User: The target is MliC, a membrane-bound inhibitor of c-type lysozyme, from Parasphingopyxis: MRSMAIATTFLALGACSGGSTTDTAEPDTAGPGTDIVAPETHEAIPQAFQGRWDFTEDTCADPGSEMRLDIEADRISYYESSATPETITQTGPGALTVDHRFSGEGEEWTETLAYSLSEDGERLTVTSPDGSMSVRMRCPA

The starting design is a 68-residue minibinder: PPLPAAELAARLLAALERLRAKGGRLSREERREFIRLLNAFMMEAFDSYPEDEYYEIFMEAYKFLKNN

Folding the sequences together gives this model.
């Protein structure tokens, strides 16, 4: 019954060595018409989504923030959990669906979350399968 | 349909007052429910966020989570 909430980020030092390849075939197949309707899959989380995210400038400055979200190329870390992305699908401009393998406090589970960037790339919305959402700002480097 | 930010702010403050009056550490269920409410509030308040009142409500809820 201690500080364990469903949105709790568990610290798991998952040594994810996946996602080092960005050479997902992007052949120079310039189609004459730009009719891209199929979602793209990625080997790693695109750089535009990577970084530290939190609710406000003050929470960004707090190393103990329970709202902190750290996104790396091959790891996503919530307050008391971390995840390895298993499938990364780009569903639109600034929009991903990610199948996560979460790990925290000796438990493992899977969950699909959607990530959406604002047009300027400074806000990130995370949508859970039940439709609930959270919004964060990009923290300064 | 999402509730307006002012309604969510009122619910967040009411939850905060109830949990403070109860005392003790938050249970896992209480923390989860409080965080869901906080997220819903932030989703609706973010575009009207420049109001100092909404920012202070958020910071009070955030500090409560950290300390309990």
């Amino acid at each position: 019954m201690r500080s364990m909430a469903i949105a709790t980020t568990f610290l798991a030092l998952g040594a994810c060595s996946g996602g080092s390849t960005t050479d997902t075939a992007e052949p120079d197949t310039a189609g004459p018409g730009t009719d891209i309707v199929a979602p793209e899959t990625h080997e790693a989380i695109p750089q535009a989504f990577q970084g530290r995210w939190d609710f406000t400038e003050d929470t960004c400055a707090d190393p103990g923030s329970e709202m902190r979200l750290d996104i790396e190329a091959d790891r996503i870390s919530y307050y008391e959990s971390s995840a390895t992305p298993e499938t990364i699908t780009q569903t639109g401009p600034g929009a991903l669906t990610v199948d996560h393998r979460f790990s925290g406090e000796g438990e493992e589970w899977t969950e699909t979350l959607a990530y959406s960037l604002s047009e300027d790339g400074e806000r990130l919305t995370v949508t859970s399968p039940d439709g609930s959402m959270s919004v964060r700002m990009r923290c300064p480097a | 349909p999402p509730l307006p930010a002012a309604e969510l702010a009122a619910r967040l403050l009411a939850a905060l007052e109830r949990l403070r009056a109860k005392g003790g550490r938050l249970s896992r269920e209480e923390r989860r429910e409080f965080i869901r409410l906080l997220n819903a509030f932030m989703m609706e308040a973010f575009d009207s966020y420049p109001e100092d009142e909404y920012y202070e409500i958020f910071m009070e809820a955030y500090k409560f989570l950290k300390n309990n």

How does it sit?

Model: Every structure and binding effect described here is computed, not measured. On the binder's second helix, I35, L38 and M42 cover the target's F55 and M67, while N39, M43 and F46 lie against strands bearing its R123 and M133 to V135. Binder R31 and D47 form salt bridges with target E66 and R123, respectively. On the third helix, Y55, F58, M59, Y62 and K66 follow the target's stretch from F55 to M67.

User: What do R31->Q, L38->M, N39->T and F46->K do together?

Model: This design is predicted to bind more weakly, so the start remains the current lead. It removes the charge facing target E66 and puts a lysine near the positive target R123. Either could hurt, but no reliable pose emerges, and no single swap can be blamed.

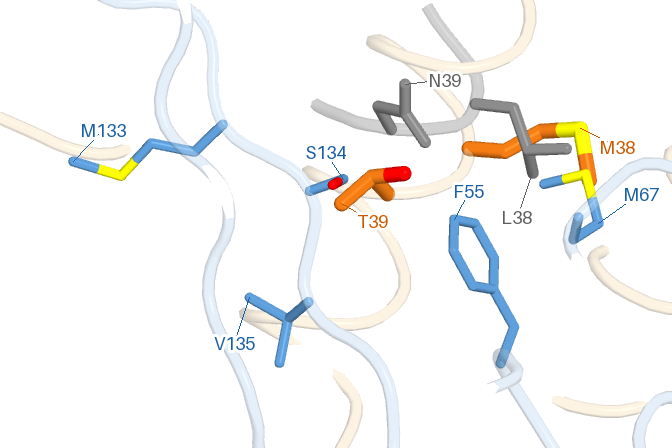
N39->T and L38->M near target F55, M67 and S134, with old side chains gray, new ones orange and target residues blue. Throughout, dashed lines are the polar contacts of just the one model drawn; the text follows the consensus of the predictions, so the two can differ.

User: And R28->W, N39->Y, M42->F and Y62->A?

Model: Predicted affinity decreases, and the binder's placement is uncertain. Alanine cannot reproduce the tyrosine's hydrogen bond to target D62 or its packing against target T59, S65 and M67, though the other swaps may also contribute.

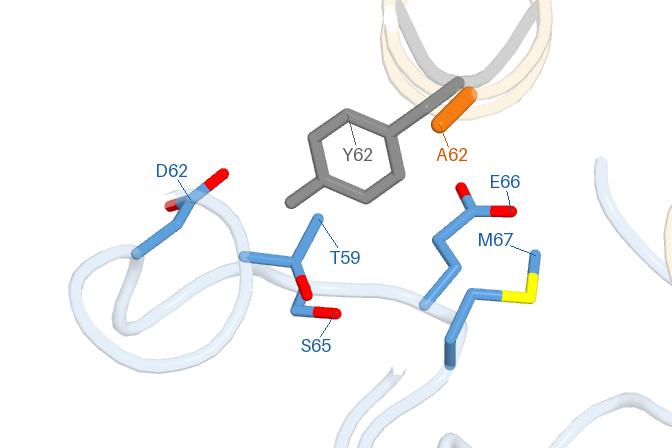
Y62->A, overlaid on the earlier pose, near target T59, D62, S65 and M67.

User: What about R31->H with Y49->M?

Model: The pair is expected to reduce affinity. Mostly neutral histidine is probably a poor partner for target E66, and the binder's loop loses a ring that rests on target T56. The new contacts cannot be modelled with confidence.

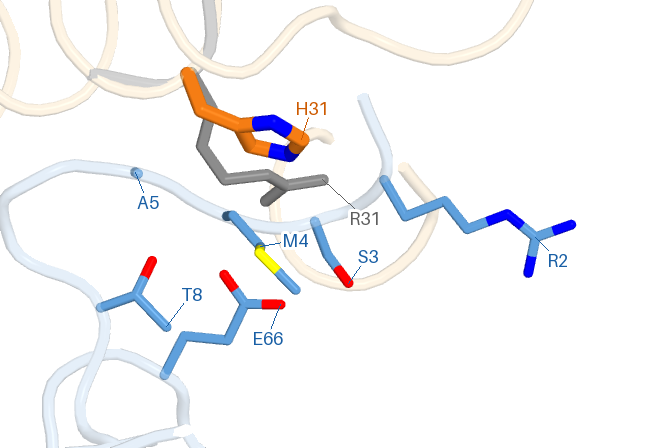
R31->H, overlaid on the earlier pose, with target E66 and N-terminal residues including R2 and M4.

User: N39->A with M43->V?

Model: This design is predicted to bind more tightly and becomes the current lead. A39 keeps target S134 and adds target F55, while V43 holds the target's M133 to V135 but lets go of its T125. The binder shifts, losing some third-helix packing on target D62 and S65. Smaller side chains may let the second helix settle better against the strands.

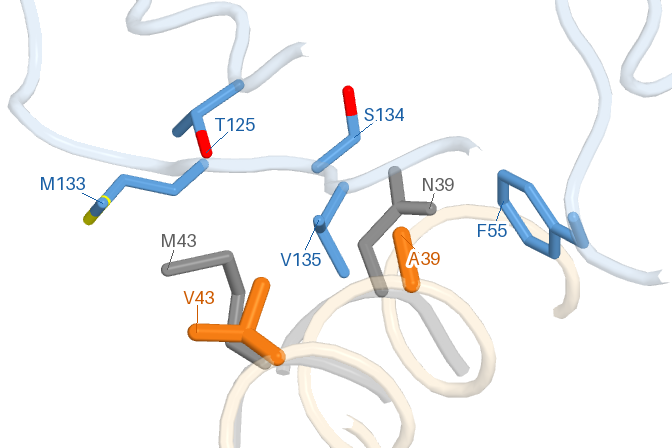
M43->V and N39->A beside target F55, T125 and M133 to V135.

User: How about adding S27->T, I35->R, K63->N and K66->M?

Model: Predicted affinity increases, and all four carry forward. Where I35 only grazes target E66 and M67, R35 lies against both and forms salt bridges with target E66 and E80. M66 trades the lysine's faint contact with target D62 for packing along target G64 to E66. Binder positions 27 and 63 make no lasting contact, so R35 and M66 are the likelier contributors, although neighbouring contacts also rearrange.

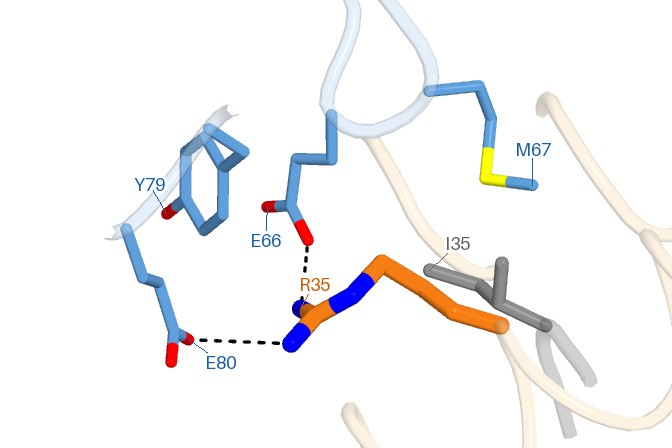
I35->R among target E66, M67, Y79 and E80.

User: What does L38->M do alone?

Model: It is predicted to be beneficial and is kept. Both side chains rest on target M67, so the contacts do not explain the gain; flexible methionine may simply fit better. This swap was also in the first set of four, so a losing combination need not condemn each member.

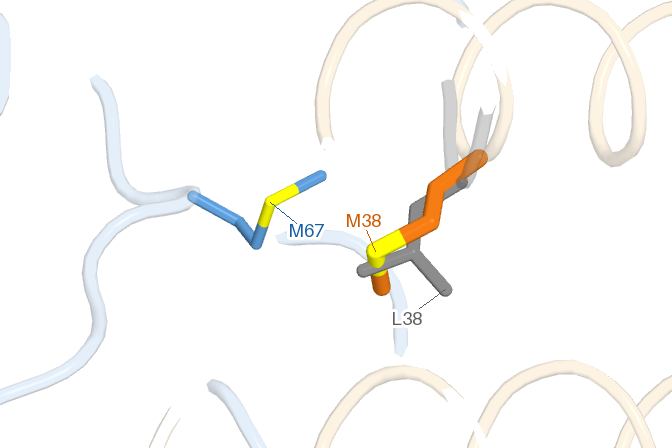
L38->M beside target M67.

User: And M59->Y, on the third helix?

Model: It is predicted to weaken binding, so M59 stays. Tyrosine adds hydrogen bonds to target T56 and D58 but gives up methionine's contact with target T59, which binder F58 picks up. The new bonds may not repay the cost of displacing water from those polar groups.

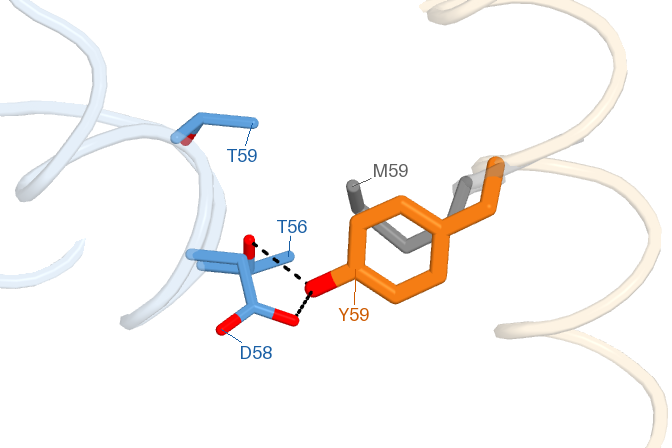
M59->Y with target T56, D58 and T59.

User: What happens with A39->Y?

Model: Predicted affinity decreases sharply. Tyrosine still touches target F55 and also reaches target M67, so lost contacts are not the explanation. The ring plausibly crowds a spot where the helix needs to approach closely.

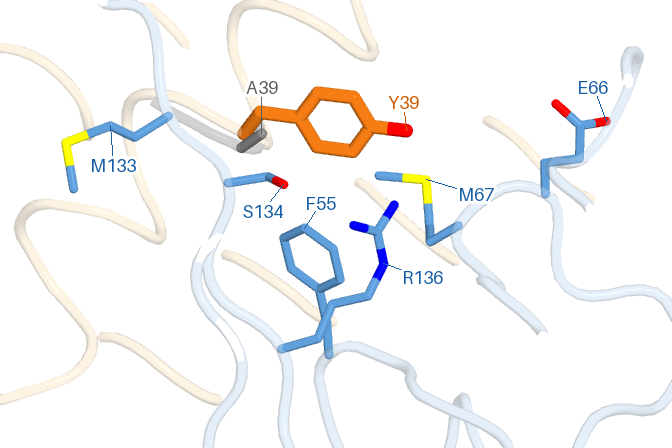
A39->Y near target F55, M67, M133 and S134.

User: R28->N, M42->A, Y55->H and Y62->H?

Model: The design is predicted to bind far more weakly, with no dependable pose. In the current lead, R28 pairs with target E105, M42 covers target F55, and the tyrosines hydrogen-bond to target D58 and D62. All are altered at once, so their shares of the loss are unknown.

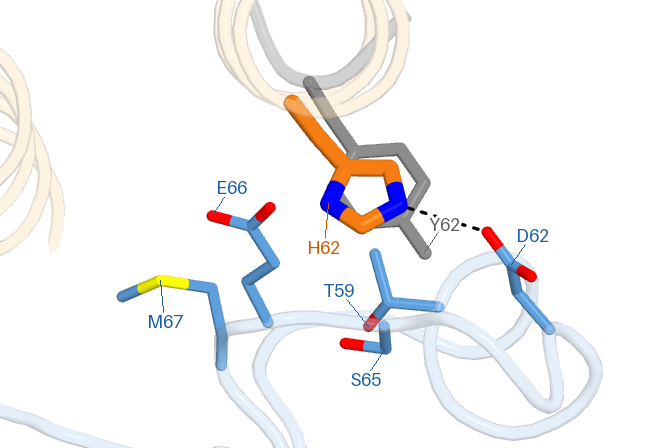
Y62->H near target T59, D62, S65 and M67.

User: What about F46->L?

Model: This swap is expected to enhance affinity and joins the current lead. Leucine keeps the contact with target R123 and adds target V135, suggesting that a smaller, branched hydrophobe suits these strands. Elsewhere, binder R35 regains its salt bridge to target E80, which comes and goes between models.

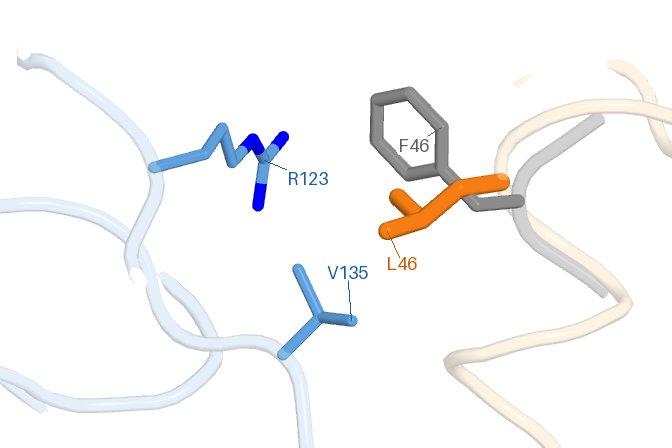
F46->L beside target R123 and V135.

User: And R31->Y?

Model: It is predicted to be strongly deleterious. Tyrosine cannot supply the salt bridge to target E66, and the binder no longer docks convincingly. As a lone swap, it supports the inference that the positive charge here matters.

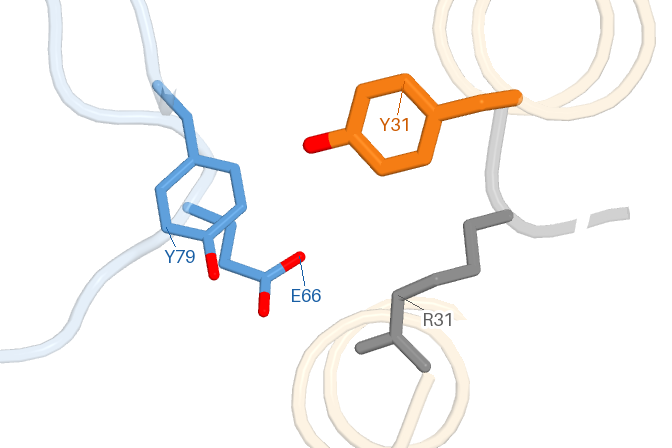
R31->Y near target E66 and Y79.

User: How does L65->K fare?

Model: It is expected to reduce affinity greatly. Leucine only brushes target E66 and M67. Lysine forms a salt bridge with that glutamate, but binder R35 loses its bridges to both target E66 and E80. The added charge may compete with a better-placed one.

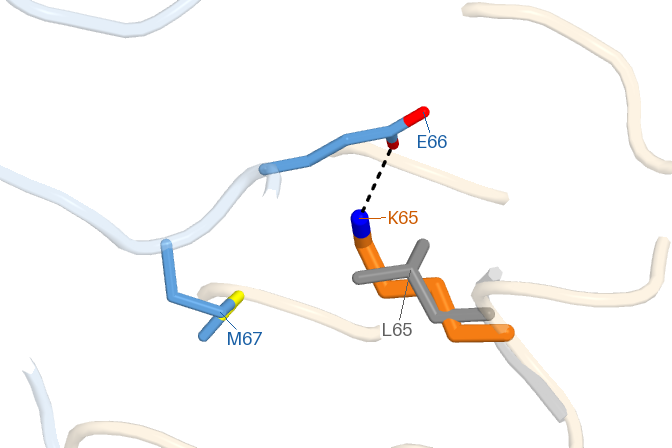
L65->K beside target E66 and M67.

User: What of R31->F, M38->F, Y62->R and L65->S?

Model: Together they are predicted to weaken binding substantially, leaving no trustworthy pose. The charge facing target E66 disappears again, as does the tyrosine bonded to target D62, and the side chains around target M67 change. Losing R31 might suffice, but this design cannot show that.

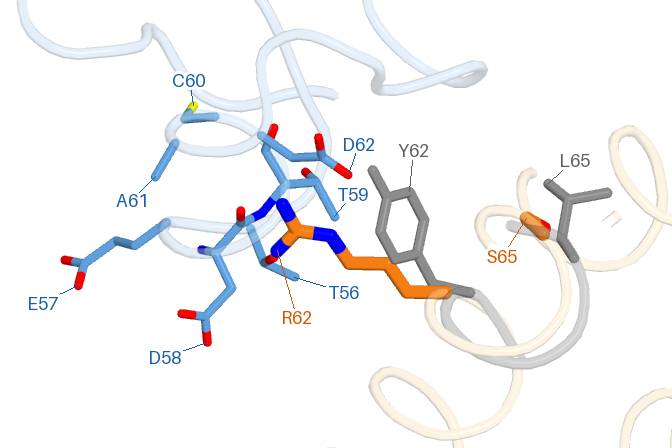
Y62->R and L65->S, overlaid on the earlier pose, with target T56 through D62.

User: M66->Q?

Model: It is predicted to be neutral, and the current lead keeps M66. Glutamine preserves the packing on target S65 and E66 and adds hydrogen bonds to the backbone of target G64 and E66. Those may merely replace bonds to water.

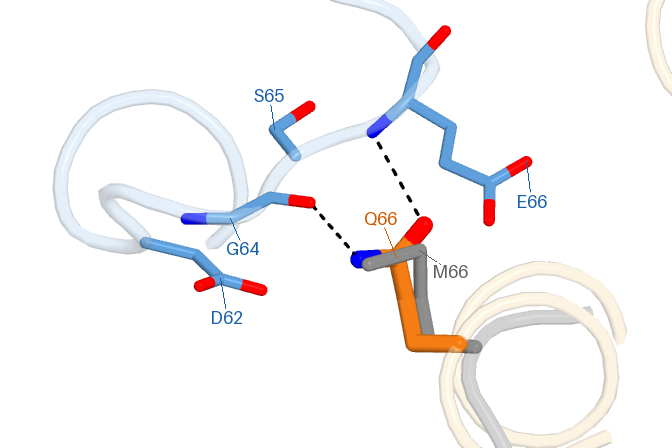
M66->Q near target D62, G64, S65 and E66.

User: And R28->Q, A39->K, L46->V and F58->L?

Model: Predicted affinity decreases steeply, and the binder cannot be placed reliably. Possible causes include losing the charge paired with target E105, crowding target F55 and S134 with lysine, shortening the reach to target V135, and removing the ring that lies on target F55, T56 and M67.

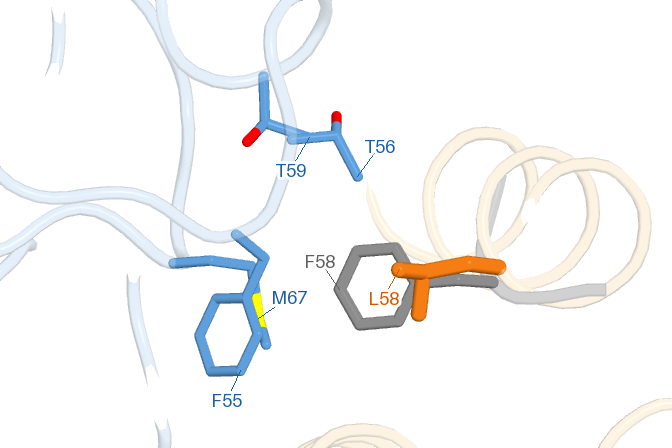
F58->L, overlaid on the earlier pose, near target F55, T56, T59 and M67.

User: What about R35->I with L65->M?

Model: This design is predicted to bind much more weakly. M65 gains packing on target M67, but I35 hardly reaches the target and loses the salt bridges to its E66 and E80. The binder shifts, and its Y55 loses a hydrogen bond to the backbone of target D58. The missing arginine is the likelier cause, though it is not changed alone.

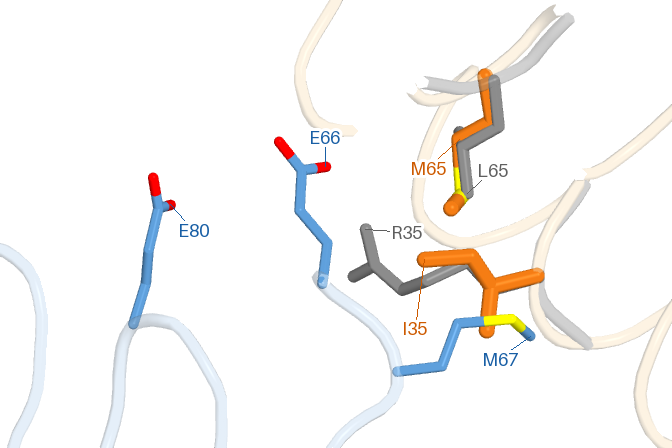
R35->I and L65->M with target E66, M67 and E80.

User: Which design is best overall, and what does this target want?

Model: The best carries S27->T, I35->R, L38->M, N39->A, M43->V, F46->L, K63->N and K66->M. It is predicted to bind far more tightly than the start, with a confidently modelled interface: PPLPAAELAARLLAALERLRAKGGRLTREERREFRRLMAAFMVEALDSYPEDEYYEIFMEAYNFLMNN

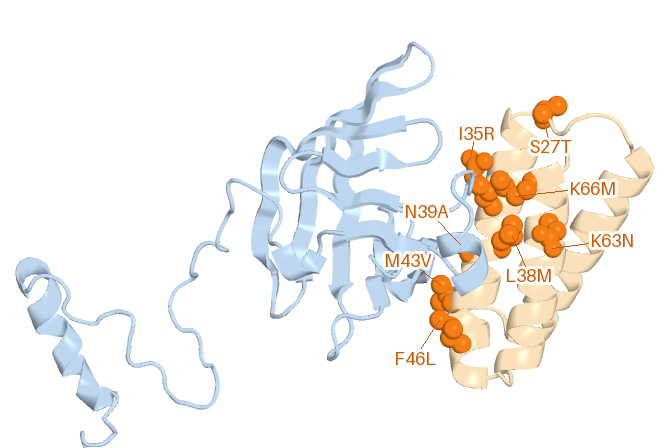
The whole final complex, with the target pale blue, the binder pale orange and side chains that differ from the start as orange spheres.

The predictions favor arginines at binder positions 31 and 35, facing the target's acidic E66 and E80, with less direct support for R28 opposite target E105. They favor hydrophobic M38, M42 and F58 over target F55 and M67, and compact A39, V43 and L46 along the target's strands. On the third helix, they favor keeping M59 and the hydrogen-bonding Y55 and Y62 against target D58 and D62, though these tyrosines are only ever swapped alongside other residues. Binder position 66 accepts methionine or glutamine.

They disfavor removing those arginines, placing a bulky side chain at binder position 39, and adding a lysine at 65. An extra hydrogen bond or salt bridge is no guarantee of higher predicted affinity, especially when it displaces an existing contact.